The binder covered a patch of the target where a helix rich in charged side chains turns through a short loop into a second helix, with a few greasy residues among the charges. The target was an HTH cro/C1-type domain-containing protein, and the binder an antibody Fv with a heavy chain (HC) and a light chain (LC). All structures and outcomes here were predicted by computer, and none was measured.

Target: MTLATRLKERRKELKMTQVTLAELTGVSQQAINRIESGVISRPRYLLEISVALDCDPNWLLHGSQNDKKA

Starting antibody: VH: QVQLQQSGPGLVKPSQTLSLTCGISGDSVSSSRTWWNWLRQSPSRGLEWLGRTFGGSSPGNDYAVSMKSRITINPDTSRNQFSLQLNSVTPEDTAVYYCARERVGRYEGDVNGLAVWGRGTLVTVSS VL: QSVLTQPPSASGTPGQRVTISCSGSSSNIGGWEVNWYQQVPGKPPKLLIYYNNRRPSGVSDRFSGSKSGTSASLAISGLQSEDEADYYCEAFDGDSEAEVFGGGTKLTVL

Numbering runs sequentially along each chain rather than by an antibody scheme. Residues marked HC or LC are the binder's, and the rest are the target's.

At the start, target K15 formed salt bridges with HC E102, LC E90 and LC E99, while HC W35 and HC R52 hydrogen-bonded to the backbones of L14 and K15. A script made each candidate by changing the best design so far, the parent.

LC E97F, in CDR-L3, ranked lower than the starting design. The phenylalanine lay against target T17, as the glutamate had, but backbone hydrogen bonds from HC G105 to R10 and from LC G31 to K12 disappeared. A bulky, nonpolar ring may have suited this polar spot poorly and disturbed the fit farther away.

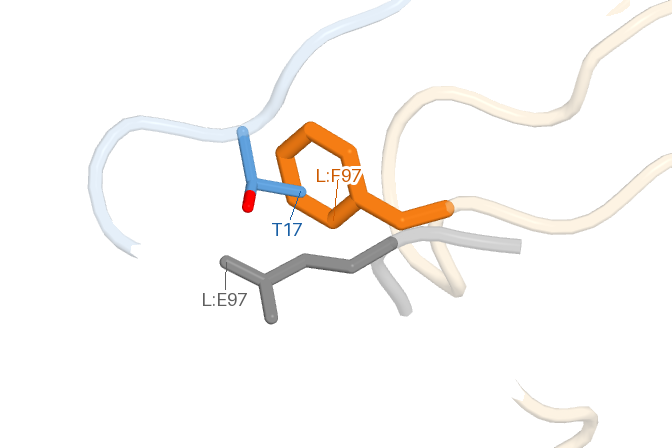
LC E97F beside target T17, with the old side chain in gray, the new one in orange and target residues in blue. Dashes in these pictures mark polar contacts in a single prediction; only those that persist from model to model count as bonds in the text.

With LC G31N, in CDR-L1, predicted binding was essentially unchanged, and the parent stayed. Both residues hydrogen-bonded to target K12 through their own backbone, which probably explains why adding a side chain mattered so little.

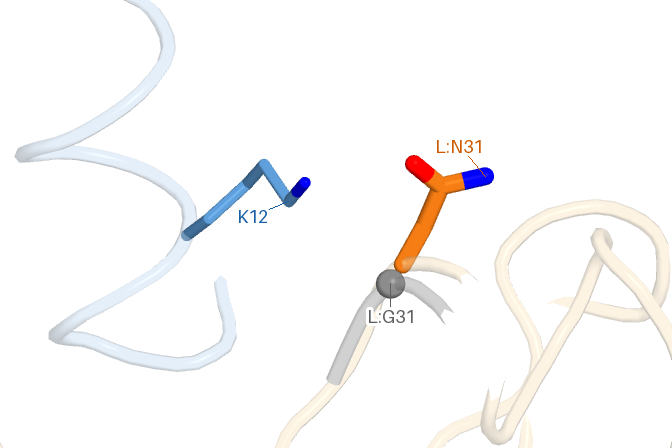
LC G31N with target K12.

HC Y107D, in CDR-H3, ranked higher and became the parent. The tyrosine had hydrogen-bonded to target R10 and D54, whereas the aspartate only grazed R10. HC R33 now rested on L14, though it also came near the like-charged R10. The direct contacts hardly explain the gain, but a negative charge may have been welcome near these arginines.

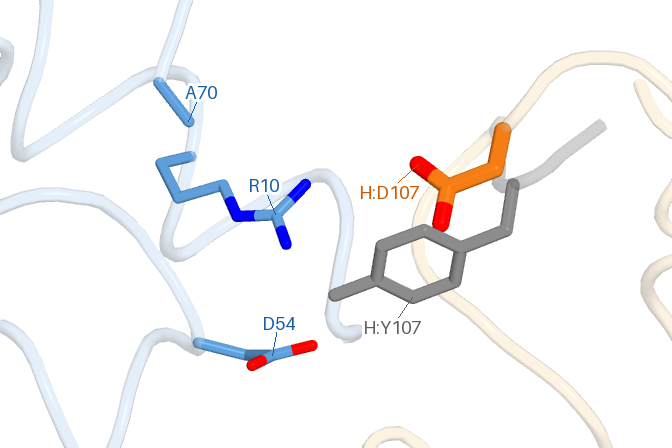
HC Y107D with target R10, D54 and A70.

HC F54D, in CDR-H2, sharply reduced predicted binding. The phenylalanine had covered target M16 and L24, and with aspartate the complex could no longer be placed reliably. Burying a small charged group against hydrophobic side chains is costly, which is the likely reason.

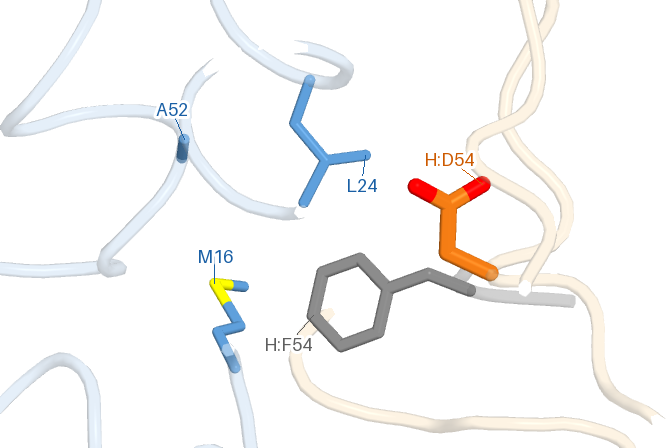
HC F54D, with the variant laid onto the parent's pose, beside target M16, L24 and A52.

LC W32Q, in CDR-L1, was inferior by the score. The tryptophan had pressed against target K12 and K15, but glutamine made no lasting contact. Hydrogen bonds to R10, K12 and L24 were lost elsewhere, and a new one to E13 evidently did not compensate. A broad ring can shelter the long carbon stems of lysines, a job glutamine seemed unable to do.

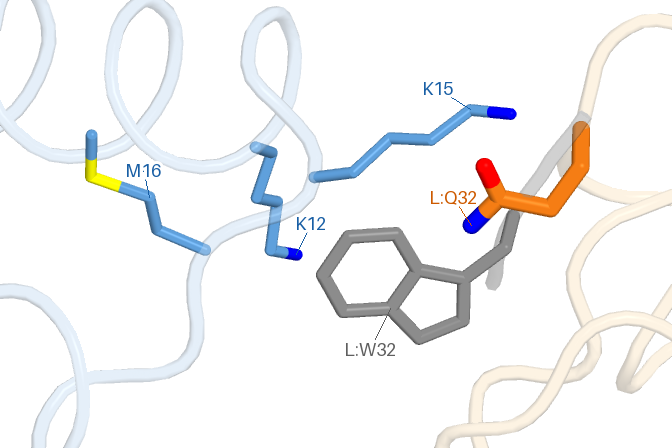
LC W32Q with target K12, K15 and M16.

LC F92W, in CDR-L3, ranked below the parent. Phenylalanine had sat on target T17, while tryptophan leaned on K15 instead. Hydrogen bonds to K12, T17 and L24 dropped out at other positions, suggesting that the larger ring did not fit without displacing its surroundings.

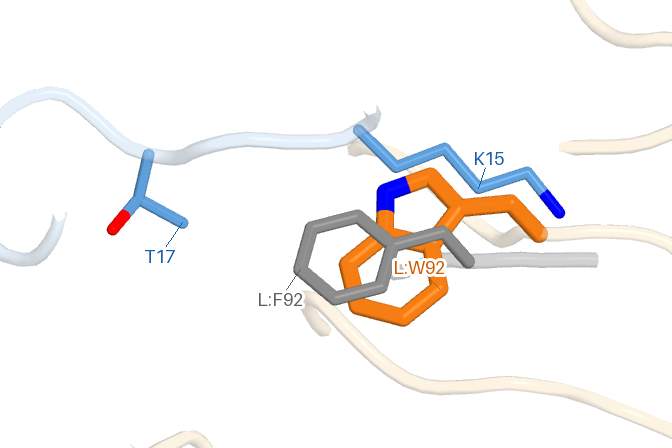
LC F92W with target K15 and T17.

HC F54W improved predicted binding and was carried forward. Tryptophan kept the same partners in the target, M16 and L24. Its wider face plausibly covered this hydrophobic patch more fully, an interpretation consistent with the much poorer showing of aspartate here.

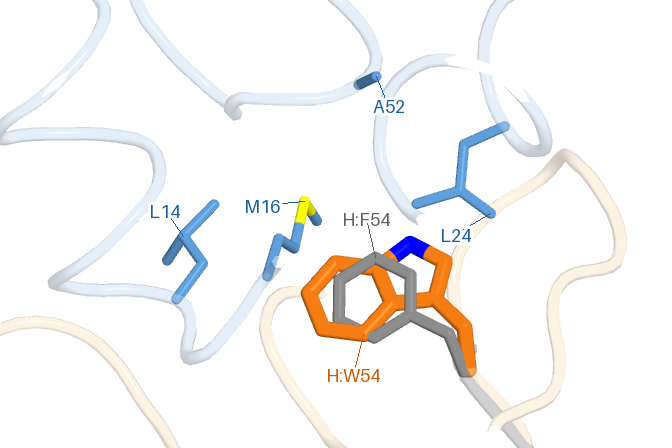
HC F54W with target L14, M16, L24 and A52.

HC S58N, in CDR-H2, ranked level with the parent and was not kept. Serine and asparagine each touched target L24 and hydrogen-bonded to its backbone, so either small polar residue appeared able to fill the role.

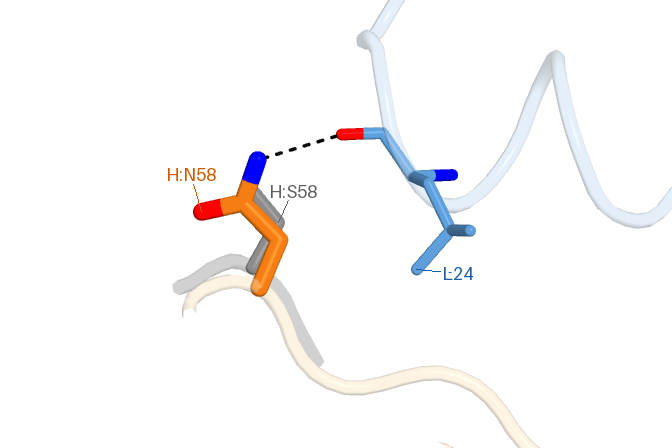
HC S58N with target L24.

After HC R52G, also in CDR-H2, the design ranked far lower. The arginine had hydrogen-bonded to the backbone of target K15, and without it no dependable binding arrangement emerged. Glycine removed that bond, left a gap and may have loosened the antibody loop, though this candidate could not separate those effects.

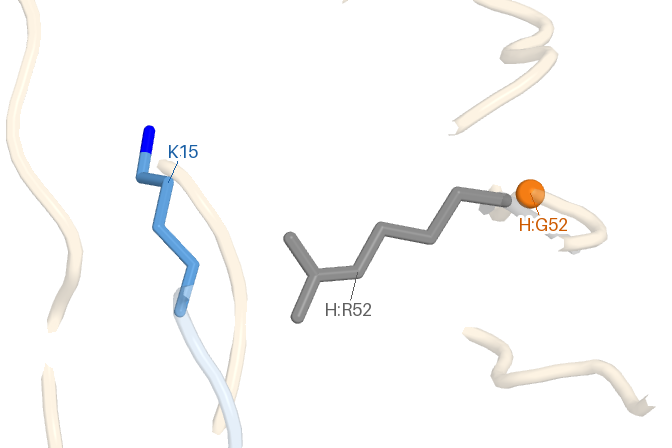
HC R52G, with the variant laid onto the parent's pose, beside target K15.

HC R33K, in CDR-H1, reduced predicted binding. Like arginine, lysine touched target L14, formed a salt bridge with target D54 and sat close to R10. It also approached another positive residue, K69. Repulsion might seem the cause, but arginine's flatter, more spread-out charged group may simply have fitted better, and the contacts did not settle the matter.

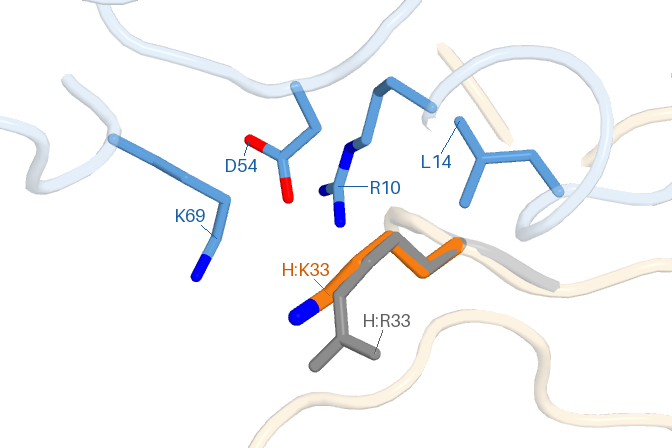
HC R33K with target R10, L14, D54 and K69.

LC E97R was superior by the score and became the new parent. By this stage the glutamate had been hydrogen-bonding to target T17 and touching T17 and V19. Arginine still touched both, hydrogen-bonded to T20 instead and added a salt bridge with E23. Reversing the charge plausibly suited this acidic stretch of helix. The gain came even though HC R33 was now near K69, which weakened repulsion as an explanation for the previous candidate.

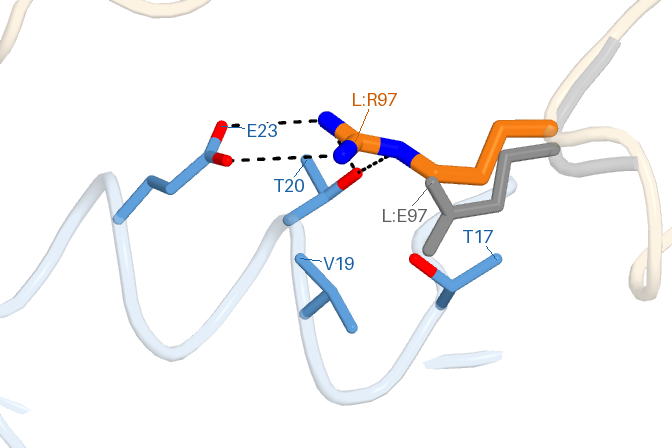
LC E97R with target T17, V19, T20 and E23.

With HC R106F, in CDR-H3, predicted binding was greatly reduced. The arginine had lain against target E13. Phenylalanine touched both E9 and E13, but the antibody shifted on the target, and HC R33 lost its hold on L14 and its salt bridge with D54. An uncharged ring was probably a poor match for this acidic helix face.

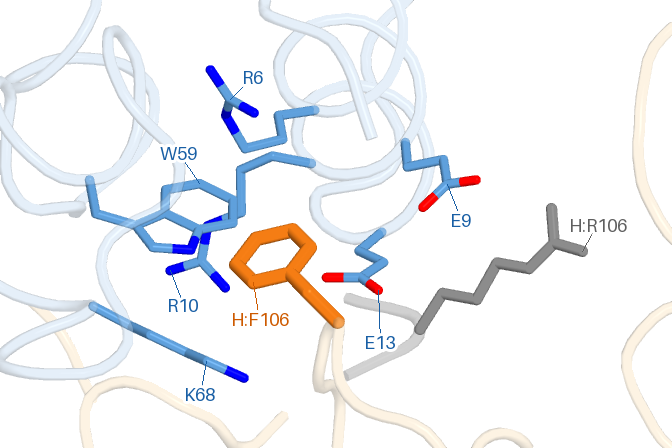
HC R106F, with the parent laid onto the new pose, beside target R6, E9, R10, E13, W59 and K68.

HC G60V, in CDR-H2, left the ranking about where it was, so glycine remained. Valine reached target E23 and L24, where glycine had only brushed L24. Meanwhile HC S58 lost its contact and hydrogen bond with L24, so one interaction may have been traded for another.

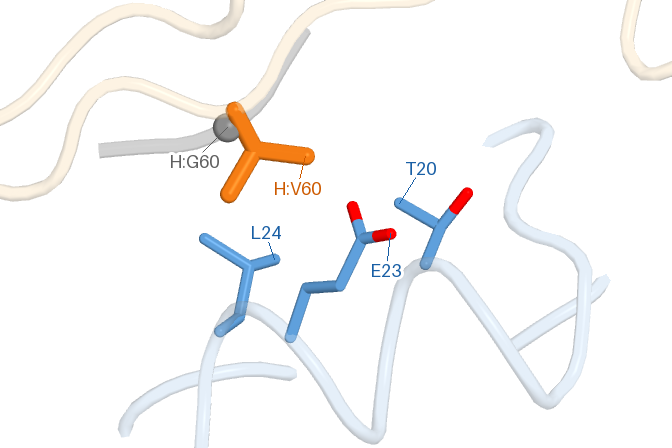
HC G60V with target T20, E23 and L24.

LC R97S made no clear difference to predicted binding, and arginine was retained. Serine gave up the contacts with target V19, T20 and E23 and simply hydrogen-bonded to T17. The salt bridge therefore looked dispensable. Taken with the glutamate and phenylalanine results, this suggested that what helped was shedding the negative charge while staying polar.

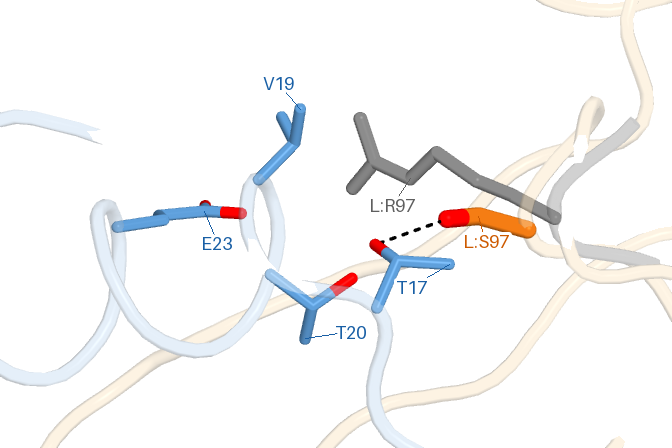
LC R97S with target T17, V19, T20 and E23.

HC W54R ranked lower. Tryptophan had spanned target L14, M16 and L24, while arginine offered just a hydrogen bond to the L14 backbone. The binding position moved, HC W35 lost its own hydrogen bond to L14, and HC R33 no longer rested on L14 or D54. With both charges having fared worse than the aromatics, the patch appeared to need hydrophobic cover.

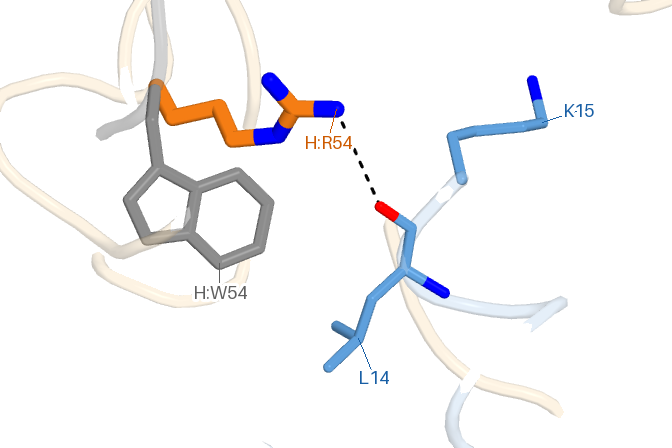
HC W54R, with the parent laid onto the new pose, beside target L14 and K15.

LC F92Y proved inferior by the score. The parent's phenylalanine touched target K15 and T17, but tyrosine kept only T17. As with tryptophan, enlarging the ring cost one of these neighbors, hinting at a snug site with little room even for a hydroxyl.

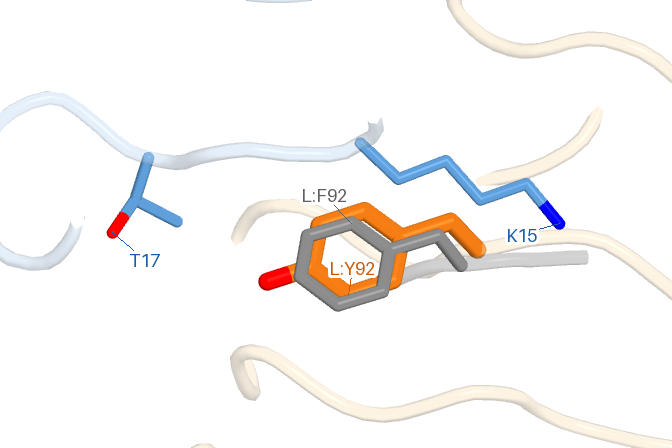
LC F92Y with target K15 and T17.

The best design overall carried HC Y107D + HC F54W + LC E97R. It ranked far higher than the start, and its interface was predicted with confidence. In this model HC D107 formed salt bridges with target R10 and K69, which supported an electrostatic reading of that change.

Final antibody: VH: QVQLQQSGPGLVKPSQTLSLTCGISGDSVSSSRTWWNWLRQSPSRGLEWLGRTWGGSSPGNDYAVSMKSRITINPDTSRNQFSLQLNSVTPEDTAVYYCARERVGRDEGDVNGLAVWGRGTLVTVSS VL: QSVLTQPPSASGTPGQRVTISCSGSSSNIGGWEVNWYQQVPGKPPKLLIYYNNRRPSGVSDRFSGSKSGTSASLAISGLQSEDEADYYCEAFDGDSRAEVFGGGTKLTVL

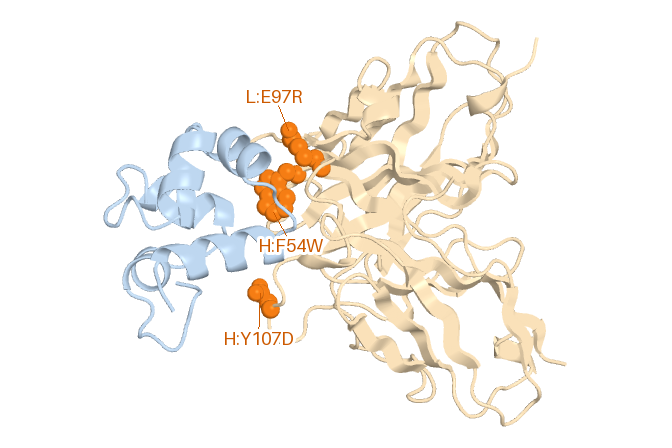
The whole final complex, with the target in pale blue, the binder in pale orange and the side chains that differ from the start as orange spheres.

For this target, the predictions favor a binder built around the L14–K15–M16 turn. They call for a large aromatic at HC 54, preferably tryptophan, over L14, M16 and L24, and for arginine at HC 52 to hold the K15 backbone. Around K15, they favor tryptophan at LC 32 and phenylalanine at LC 92. The acidic trio of HC E102, LC E90 and LC E99 also persisted there, as did HC W35 on the L14 backbone, though none of these was tested.

Farther out, the predictions prefer aspartate at HC 107 near R10 and K69, arginine at HC 33 against target D54, arginine at HC 106 against E13, and a polar, nonacidic residue at LC 97. LC 31, HC 58 and HC 60 tolerated the changes tried. The predictions argue against putting a charge on the hydrophobic patch, enlarging the ring at LC 92, stripping the side chain from HC 52, or placing phenylalanine at the polar sites faced by HC 106 and LC 97.